Biochemist: What is the target?

Structural biologist: A plasmid maintenance system killer protein from Hyphomicrobium sp. The site is mostly strands and adjoining loops, mixing exposed charges with hydrophobic side chains.

Biochemist: The target sequence is: MIRSFRSADLEKLWKSGKALSFRTLDTKKILDCLDVVDSAGAPQDAAFTGFRYDEWMEGKIKRHGIMVSDHWLVTFGWSEGHAIDVDLERIE

The starting antibody Fv is: VH: EVQLVESGGGLVQPGGSLRLSCAASGFSLRFVPMHWVRQAPGKGLEWVASISLGEGTTSYADSVKGRFTISADTSKNTAYLQMNSLRAEDTAVYYCARKKIESVSDPDDGSYRYYWGQGTLVTVSS VL: DIQMTQSPSSLSASVGDRVTITCRASQSIDSFLAWYQQKPGKAPKLLIYSADKLASGVPSRFSGSRSGTDFTLTISSLQPEDFATYYCQQGDGTPPLTFGQGTKVEIK

Co-folded model of the target and the binder:
């Protein structure tokens, strides 16, 4: 389950289903990834077949990332079996 | 927080070899490109090499092409610069640098903003 | 390849002076230019990005502007801590990364 987002705009996109104005976003792939993250039992379970997964440390906090398109990386933390502090990053 | 820590600099004779390391934290080298930039004593900044594992590409400045090799180990989140056939003009502080990434929560473009390491000194003394 | 021609190579100025440093790109780069400050023994510090945007935590006496392929860094009232070398950099992060040769600002 997703328990928090780093952006209110990203939370509104996921919860309301309304497209927010993110230029050149693949909104469907992003929403599909978020749905998988929401249902995941572990961070690695959130990776799609063919999407790249990695994890890294942000200070003492472990972050997880799933590359959902050419330029978009869904990132999140993990706490007590839930995804937290979900964000969307642009990779150039 | 993003950190880049260079190591492996030292004194070496012309024709010698050194390997520099750039240990990265706060991001994944699997996704995010990394660059080496050097500065000779009293001189300006010179780009040396870049690696993008995401794109599967490496690039080199003409001054180092054929002598230097950039690589990365994703299991250690560390990039390397293998420097062979070193010359006196390779004497410099070597920095690793990474462009700042924009996100929905931090929408600053980031296109020209870089995180820099503290640098490691390479001295090629004849 | 794009060449960045930075001028002057050095300057001396008094505290309180207005200082202007320029970079010219050999071809159009839109606003894809950054300005850095570097003090001896330190890594470069970002001042200005996208030609005219002030980086977080940078004093408001620093400003950037663009006219075509000419870019300007201005320090409106030079302070003792502004003694440093300044560099422009062009590009969107795609290699090669191109820097101006630098401008050393000496406080006199």
């Amino acid at each position: 389950m997703i328990r928090s987002f780093r952006s209110a705009d990203l939370e509104k996109l996921w919860k309301s289903g309304k497209a927010l104005s993110f230029r050149t976003l693949d909104t469907k792939k992003i929403l599909d990834c978020l749905d998988v993250v929401d249902s995941a039992g572990a961070p690695q379970d959130a990776a799609f077949t063919g999407f790249r997964y990695d994890e890294w440390m942000e200070g003492k906090i472990k972050r997880h990332g799933i590359m959902v398109s050419d330029h978009w990386l869904v990132t999140f933390g993990w706490s007590e079996g839930h995804a937290i502090d979900v964000d969307l990053e642009r990779i150039e | 927080e993003v950190q880049l820590v260079e190591s492996g600099g030292g004194l070496v004779q012309p024709g010698g070899s050194l390997r520099l390391s750039c240990a990265a934290s706060g991001f994944s080298l699997r996704f995010v490109p990394m660059h080496w930039v050097r500065q000779a004593p009293g001189k300006g900044l010179e780009w040396v090499a870049s690696i993008s594992l995401g794109e599967g590409t490496t690039s080199y400045a003409d001054s180092v092409k054929g002598r230097f090799t950039i690589s990365a180990d994703t299991s250690k989140n560390t990039a390397y610069l293998q420097m062979n056939s070193l010359r006196a003009e390779d004497t410099a502080v070597y920095y690793c640098a990474r462009k700042k990434i924009e996100s929905v929560s931090d929408p600053d473009d980031g296109s020209y903003r870089y995180y820099w390491g503290q640098g490691t000194l390479v001295t090629v003394s004849s | 390849d794009i060449q960045m021609t930075q001028s002057p190579s050095s300057l001396s100025a008094s505290v309180g002076d207005r200082v202007t440093i320029t970079c010219r790109a050999s071809q159009s780069i839109d606003s894809f230019l950054a300005w850095y400050q570097q003090k001896p023994g330190k890594a470069p510090k970002l001042l200005i990005y996208s030609a005219d945007k002030l980086a977080s935590g940078v004093p408001s006496r620093f400003s950037g502007s663009r006219s075509g392929t000419d870019f300007t860094l201005t320090i409106s009232s030079l302070q003792p801590e502004d003694f440093a070398t300044y560099y422009c950099q062009q590009g969107d992060g795609t290699p090669p990364l191109t820097f101006g040769q630098g401008t050393k600002v000496e406080i006199k």

How do they meet?

Structural biologist: All structures and binding outcomes here are computed, not measured. Antibody residues carry VH or VL, numbered sequentially along each chain; the rest are the target's. In CDR-H1, VH Phe31 nestles among Arg52, Tyr53, Asp54, Trp56, Gly65, Met67 and Leu73. In CDR-H3, VH Glu102 and VH Val104 make backbone hydrogen bonds with Arg90 and Leu88.

Biochemist: Where does a variant with phenylalanine in place of VH Val32 and aspartate in place of VH Ser105 stand against the start?

Structural biologist: Behind it in predicted binding, so the start remains the parent sequence. VH Phe32 rests against Leu73 and Ile91, where valine only grazes Ile91. VH Asp105 trades serine's contacts with Arg6 and Asp87 for hydrogen bonds to Ser7 and the backbone of Ala8 and Asp9, but approaches Asp9's negative charge. Either mutation could be responsible.

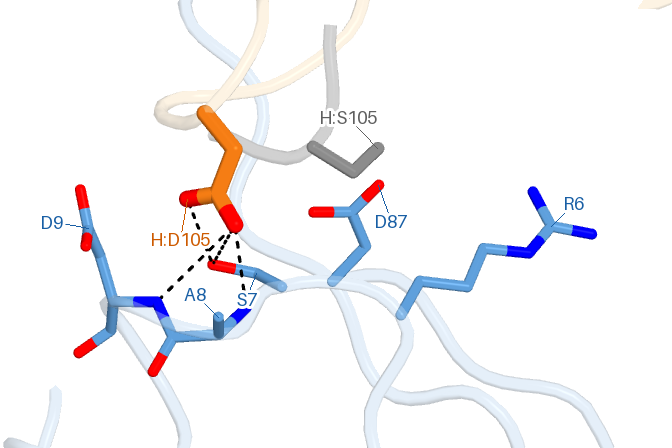
Aspartate (orange, new) in place of VH Ser105 (gray, old), with target Arg6, Ser7, Ala8, Asp9 and Asp87 in blue. Here and below, any dashes link polar atoms that lie close in one sampled model; only those that persist from model to model count as bonds in the text.

Biochemist: Up, down or flat: serine in place of VH Gly54, and aspartate in place of both VH Lys99 and VH Ser105?

Structural biologist: Far down, with no reliable binding mode predicted. VH Gly54 only brushes Arg52, but VH Lys99 forms a salt bridge with Glu92, which aspartate would plausibly repel.

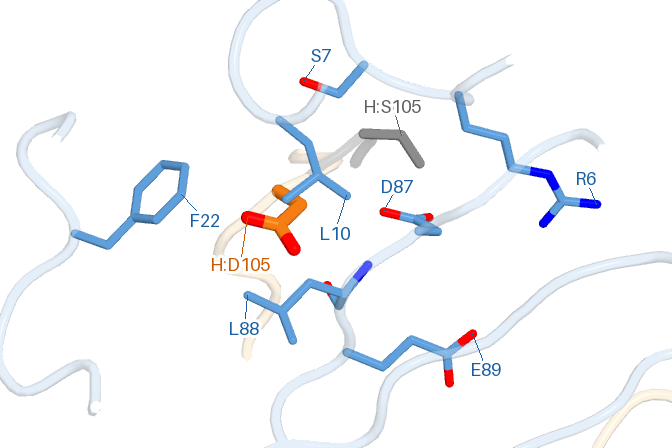
Aspartate in place of VH Ser105, overlaid on the parent's pose near Arg6, Ser7 and Asp87.

Biochemist: With aspartate in place of VH Ser105 and leucine in place of VH Gly110, does it hold on as well?

Structural biologist: Yes, and better, the prediction says; this becomes the parent sequence. VH Asp105 again bonds to Ser7 and the backbone of Ala8 and Asp9, and a carboxylate suits the free amides at a helix's start. VH Val104 adds contact with Trp72, and VH Ile101 moves from Ile91 toward Arg90. VH position 110 has no lasting target contact either way, though leucine might restrain the loop. Neither mutation can take sole credit.

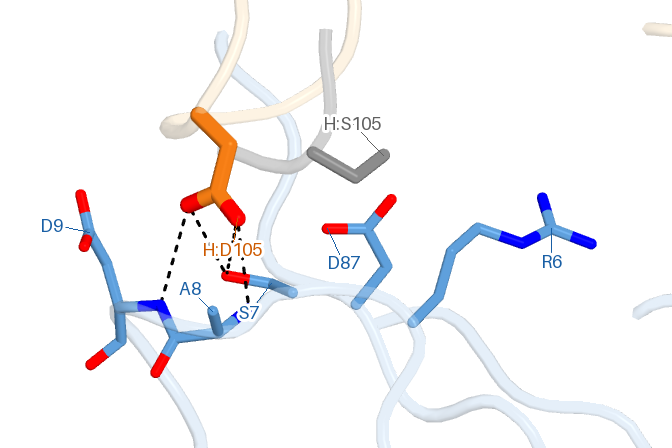
Aspartate in place of VH Ser105, with Arg6, Ser7, Ala8, Asp9 and Asp87.

Biochemist: What affinity change is expected from asparagine in place of VH Arg30, isoleucine in place of VH Met34 and alanine in place of VH Gly54?

Structural biologist: A predicted increase, and all three join the parent sequence. VH Asn30 hydrogen-bonds to Asp54, which arginine by now merely leans on; a short amide may fit there more neatly. VH Ala54 keeps the parent's backbone bond to Arg52, and VH position 34 stays off the target. Their individual contributions are unresolved.

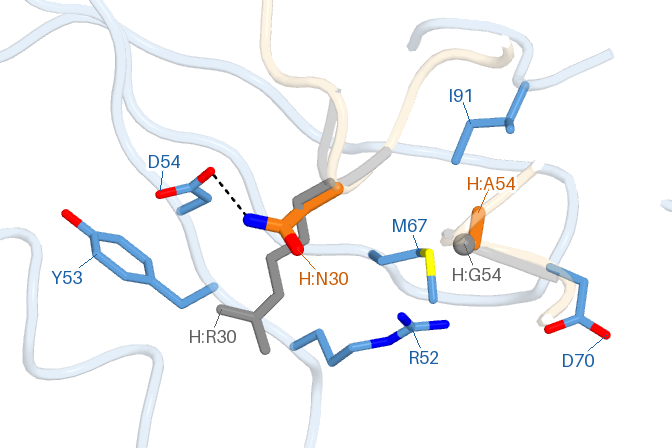
Alanine in place of VH Gly54 and asparagine in place of VH Arg30, near Arg52, Tyr53 and Asp54.

Biochemist: So if I introduce asparagine in place of VH Gly26, tyrosine in place of VH Phe31 and serine in place of VH Pro33, does binding go down?

Structural biologist: Yes, predicted binding drops sharply, and the antibody docks differently. VH Tyr31 hydrogen-bonds to Asp54 but loses Arg52, Tyr53, Trp56 and Gly65. VH Asn26 reaches Arg6 and Glu58, and VH Ser33 bonds to the Glu92 backbone, where their predecessors hardly touch the target. These bonds apparently cannot replace the original fit.

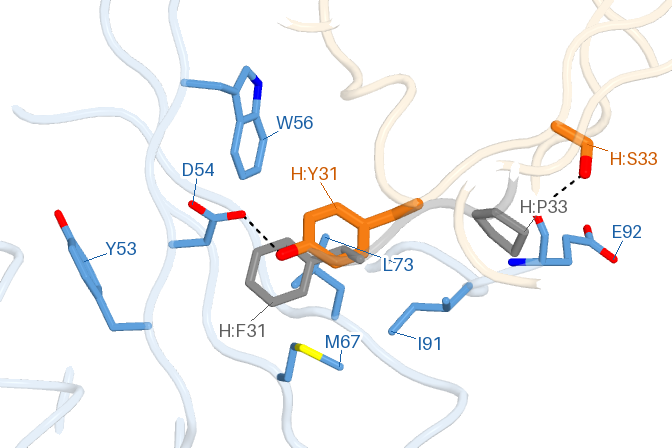
Tyrosine in place of VH Phe31 and serine in place of VH Pro33, near Asp54, Met67, Leu73 and Glu92.

Biochemist: Where do glutamate in place of VH Leu53 and tyrosine in place of VH Asp105 leave us?

Structural biologist: Behind the parent in the modelling. VH Glu53 loses leucine's backbone bond to Arg52. VH Tyr105 keeps the Ser7 bond and reaches Phe22 and Leu88, but gives up the helix backbone. The bonds from VH Glu102 to Arg90 and VH Ser103 to Asp87 also go, perhaps because the ring displaces the loop.

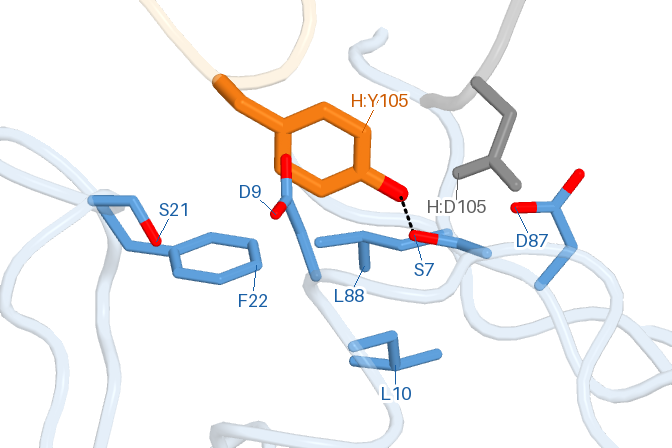
Tyrosine in place of VH Asp105, with the parent overlaid on the new pose, near Ser7, Asp9, Phe22 and Leu88.

Biochemist: Up, down or flat for threonine in place of VH Ser28, alanine in place of VH Ile101 and tyrosine in place of VH Ser111?

Structural biologist: Predicted to go far down. VH Thr28 preserves serine's contacts with Asp54 and Trp56. VH Ala101 loses isoleucine's packing against Arg90, which VH Tyr111 now contacts. The lost bulk may matter, but these modest changes don't explain so large a fall.

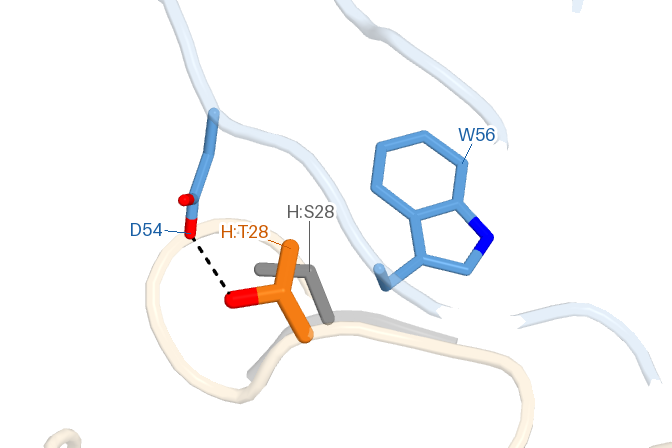
Threonine in place of VH Ser28, beside Asp54 and Trp56.

Biochemist: Does it hold on as well with phenylalanine in place of VH Gly26, leucine in place of VH Ile101 and aspartate in place of VH Glu102?

Structural biologist: No, its modelled grip is much weaker. VH Phe26 gains packing on Glu58 and Gly59, and VH Asp102 retains the Arg90 backbone bond. VH Leu101 contacts Ile91 instead of Arg90, hinting that side-chain shape matters here, though nothing isolates it.

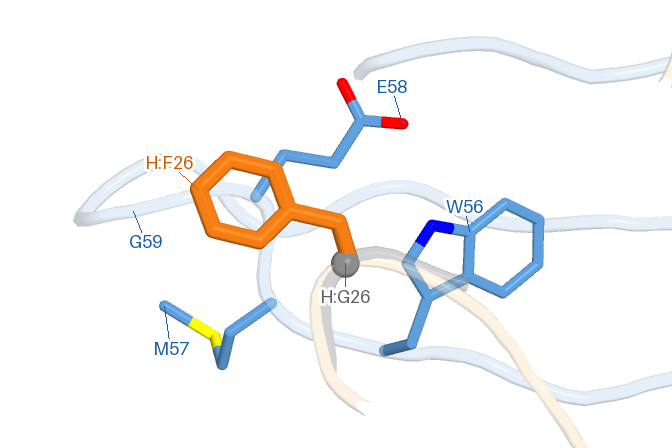
Phenylalanine in place of VH Gly26, near Trp56, Met57, Glu58 and Gly59.

Biochemist: What is the expected affinity change with glycine in place of VH Phe31 and aspartate in place of VH Ser103?

Structural biologist: A large predicted decrease, with no dependable pose. Glycine removes the ring lying among Trp56, Met67 and Leu73. Aspartate puts a negative charge where serine hydrogen-bonds to Asp87. Both could hurt.

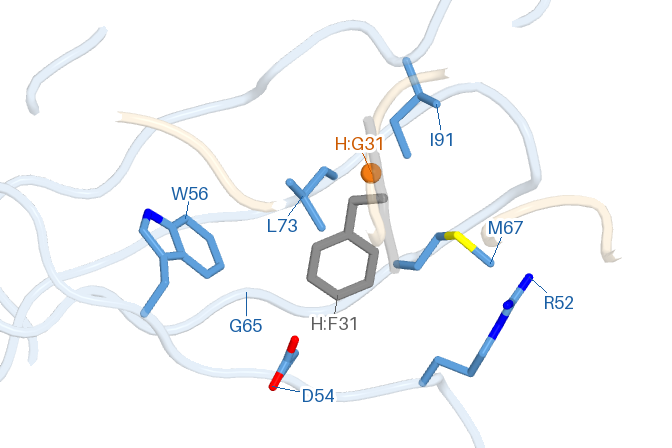
Glycine in place of VH Phe31, overlaid on the parent's pose near Trp56, Met67 and Leu73.

Biochemist: If I introduce alanine in place of VH Gly26, and arginine in place of both VH Phe27 and VH Ser103, does binding go down?

Structural biologist: Yes, steeply in the prediction, which finds no convincing complex. VH Gly26 and VH Phe27 only skim Trp56, though they may shape CDR-H1. Arginine complements Asp87 in charge, but may be too long for serine's spot.

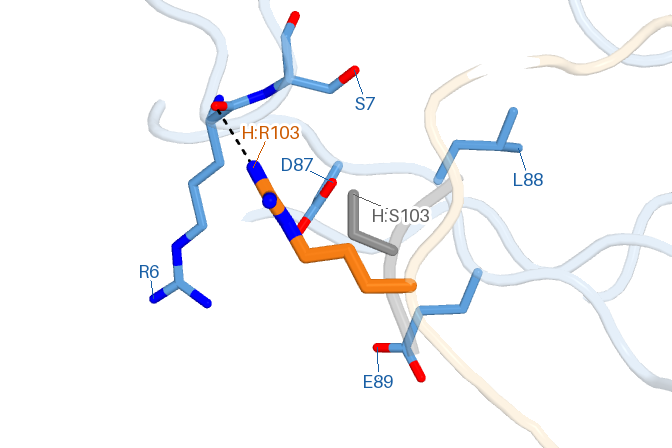
Arginine in place of VH Ser103, near Arg6, Asp87 and Glu89.

Biochemist: Where does the variant stand with histidine in place of VH Gly26, tryptophan in place of VH Phe31 and tyrosine in place of VH Asp105?

Structural biologist: Far behind, with no trustworthy docking predicted. Tryptophan may overfill phenylalanine's niche, while tyrosine removes the carboxylate that bonds to the helix. Histidine adds bulk at the site's edge.

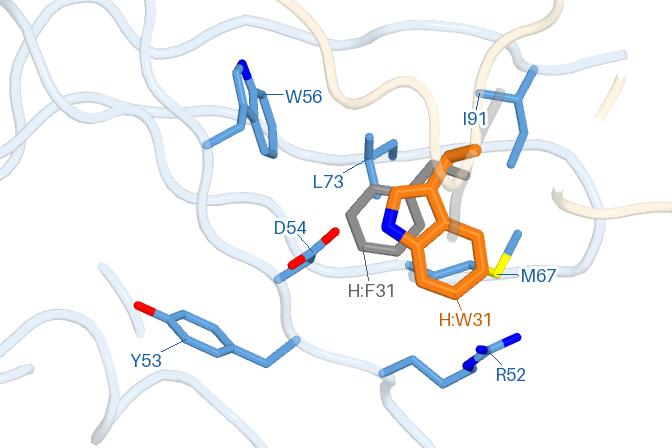
Tryptophan in place of VH Phe31, near Arg52, Trp56, Met67 and Leu73.

Biochemist: Up, down or flat: phenylalanine in place of VH Gly26, tyrosine in place of VH Asp105 and histidine in place of VL Gly93?

Structural biologist: Down, as modelled, and the antibody shifts. VH Phe26 gains Glu58 packing and a backbone bond to Met57, while VL His93 loses glycine's faint contact with Glu92. VH Tyr105 reaches Leu10 and Leu88, but the bonds to the helix backbone, Arg90 and Asp87 vanish again, suggesting that the ring disturbs CDR-H3.

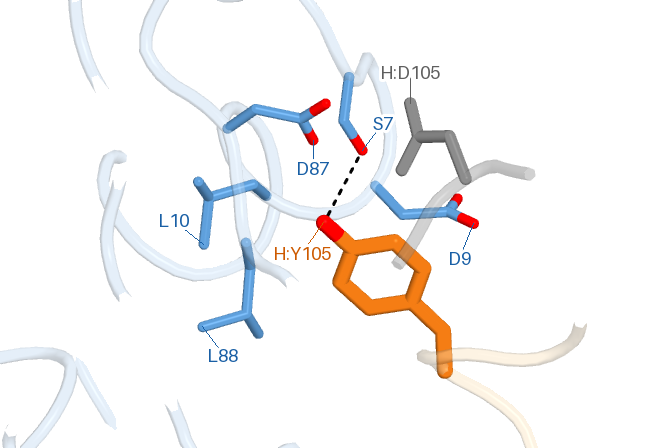
Tyrosine in place of VH Asp105, with the parent overlaid on the new pose, near Ser7, Asp9, Leu10 and Leu88.

Biochemist: Does it hold on as well with glutamate in place of VH Lys99, glycine in place of VH Asp105 and alanine in place of VH Ser111?

Structural biologist: No, far less well by prediction, and no pose is credible. Glycine cannot supply aspartate's side-chain bonds. VH Lys99 now only grazes Glu92, but an acid there could still repel it. VH Ser111 has little contact to lose.

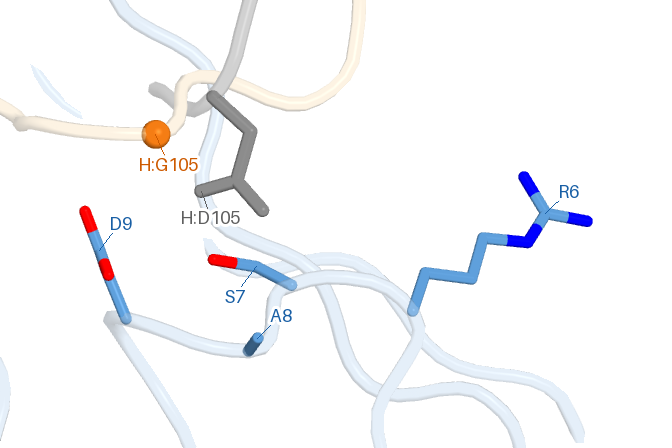
Glycine in place of VH Asp105, near Arg6, Ser7, Ala8 and Asp9.

Biochemist: What change is expected from phenylalanine in place of VH Ile101, histidine in place of VH Glu102 and serine in place of VH Asp105?

Structural biologist: A large decrease in computed affinity, without a reliable arrangement. Serine forfeits the carboxylate, but the starting design docks with it, so the new rings may be disrupting the packing and backbone pairing at Arg90.

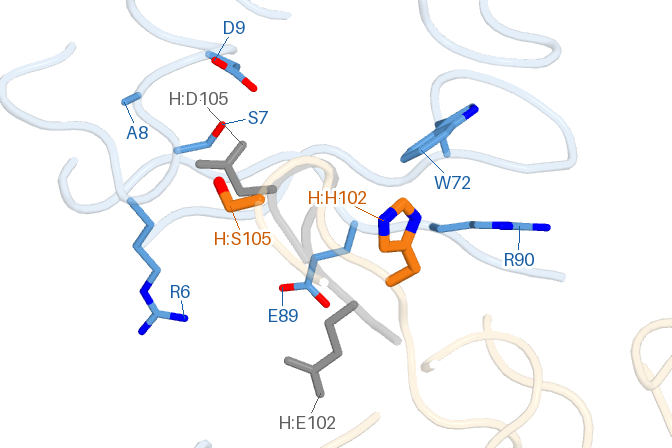
Serine in place of VH Asp105 and histidine in place of VH Glu102, near Ser7, Asp9, Glu89 and Arg90.

Biochemist: If I introduce tyrosine in place of VH Phe27 and proline in place of VL Gly93, does binding go down?

Structural biologist: Yes, it is predicted to drop. Yet VH Tyr27 goes beyond phenylalanine's light touch, pressing on Trp56 and Leu73 and hydrogen-bonding to Glu89, and VH Asp109 gains a salt bridge with Arg90. VL Pro93 makes no lasting contact. The contacts don't explain the loss; proline might strain CDR-L3.

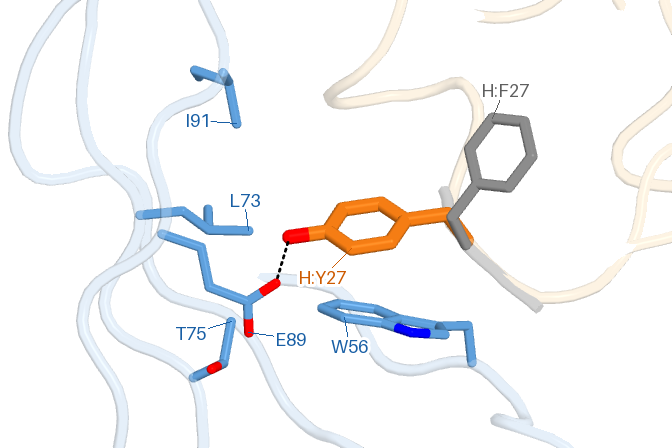
Tyrosine in place of VH Phe27, near Trp56, Leu73 and Glu89.

Biochemist: Where do we stand with isoleucine in place of VH Phe31, and asparagine in place of both VH Asp105 and VL Gly93?

Structural biologist: Far behind the parent, with no convincing pose computed. Branched isoleucine probably cannot match the flat ring's packing, and neutral asparagine may suit the helix's start less well. The VL mutation lies at the fringe, by Glu92.

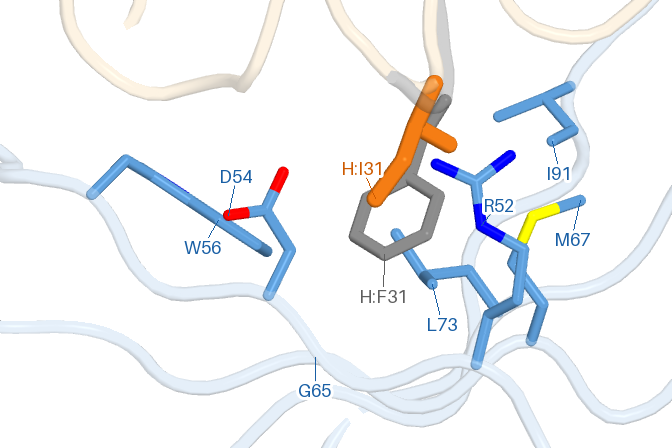
Isoleucine in place of VH Phe31, near Trp56, Met67 and Leu73.

Biochemist: Up, down or flat for asparagine in place of VH Gly26 and arginine in place of VH Ser28?

Structural biologist: Far down in the prediction. VH Arg28 turns serine's hydrogen bond with Asp54 into a salt bridge and still touches Trp56, while VH Asn26 makes no lasting contact. But the pose moves, breaking the bonds from VH Asn30 to Asp54 and VH Glu102 to Arg90. The salt bridge seems not to compensate.

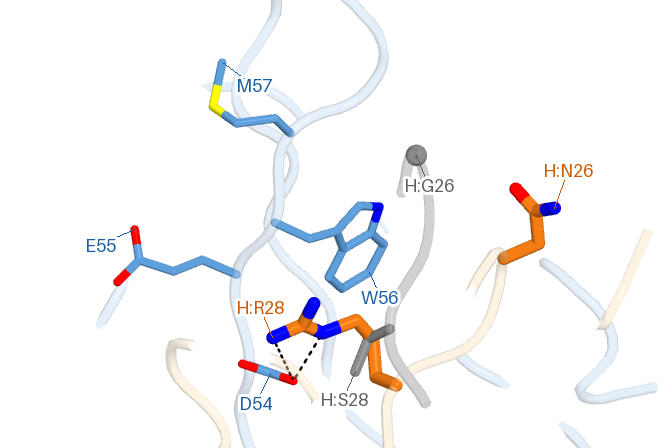
Arginine in place of VH Ser28 and asparagine in place of VH Gly26, near Asp54, Trp56 and Met57.

Biochemist: Which design is best overall?

Structural biologist: The one carrying VH Asn30, Ile34, Ala54, Asp105 and Leu110. It is predicted to bind far better than the start, with a confidently modelled interface.

Its sequence is: VH: EVQLVESGGGLVQPGGSLRLSCAASGFSLNFVPIHWVRQAPGKGLEWVASISLAEGTTSYADSVKGRFTISADTSKNTAYLQMNSLRAEDTAVYYCARKKIESVDDPDDLSYRYYWGQGTLVTVSS VL: DIQMTQSPSSLSASVGDRVTITCRASQSIDSFLAWYQQKPGKAPKLLIYSADKLASGVPSRFSGSRSGTDFTLTISSLQPEDFATYYCQQGDGTPPLTFGQGTKVEIK

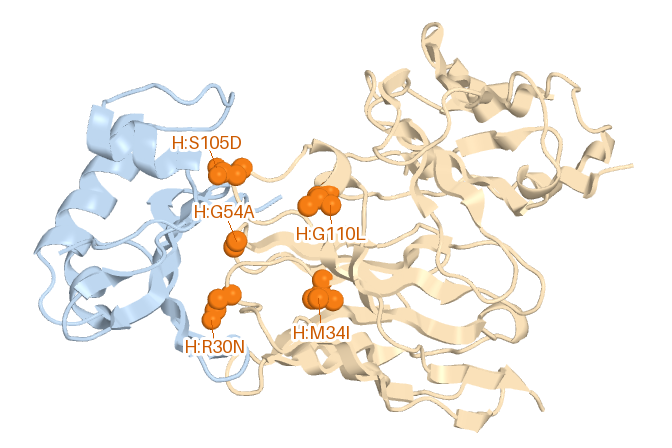
The final complex, with the target pale blue, the antibody pale orange and side chains differing from the start as orange spheres.

Biochemist: What does this target want from a binder?

Structural biologist: The predictions favor phenylalanine at VH 31, against Trp56, Met67 and Leu73, with small polar VH Ser28 and VH Asn30 bonding to Asp54, and the CDR-H2 backbone meeting Arg52. In CDR-H3, they favor VH Ile101 against Arg90, VH Ser103 bonding to Asp87, hydrophobic VH Val104 against Phe22, Trp72 and Leu88, and VH Asp105 at the helix's start. Backbone pairing with Leu88 and Arg90 is worth preserving.

They disfavor replacing VH Phe31, VH Ile101 or VH Gly26, acids at VH 99, charges at VH 103 and tyrosine at VH 105, although each was only tested alongside other mutations. Extra contacts are a poor trade when the existing bonds are lost.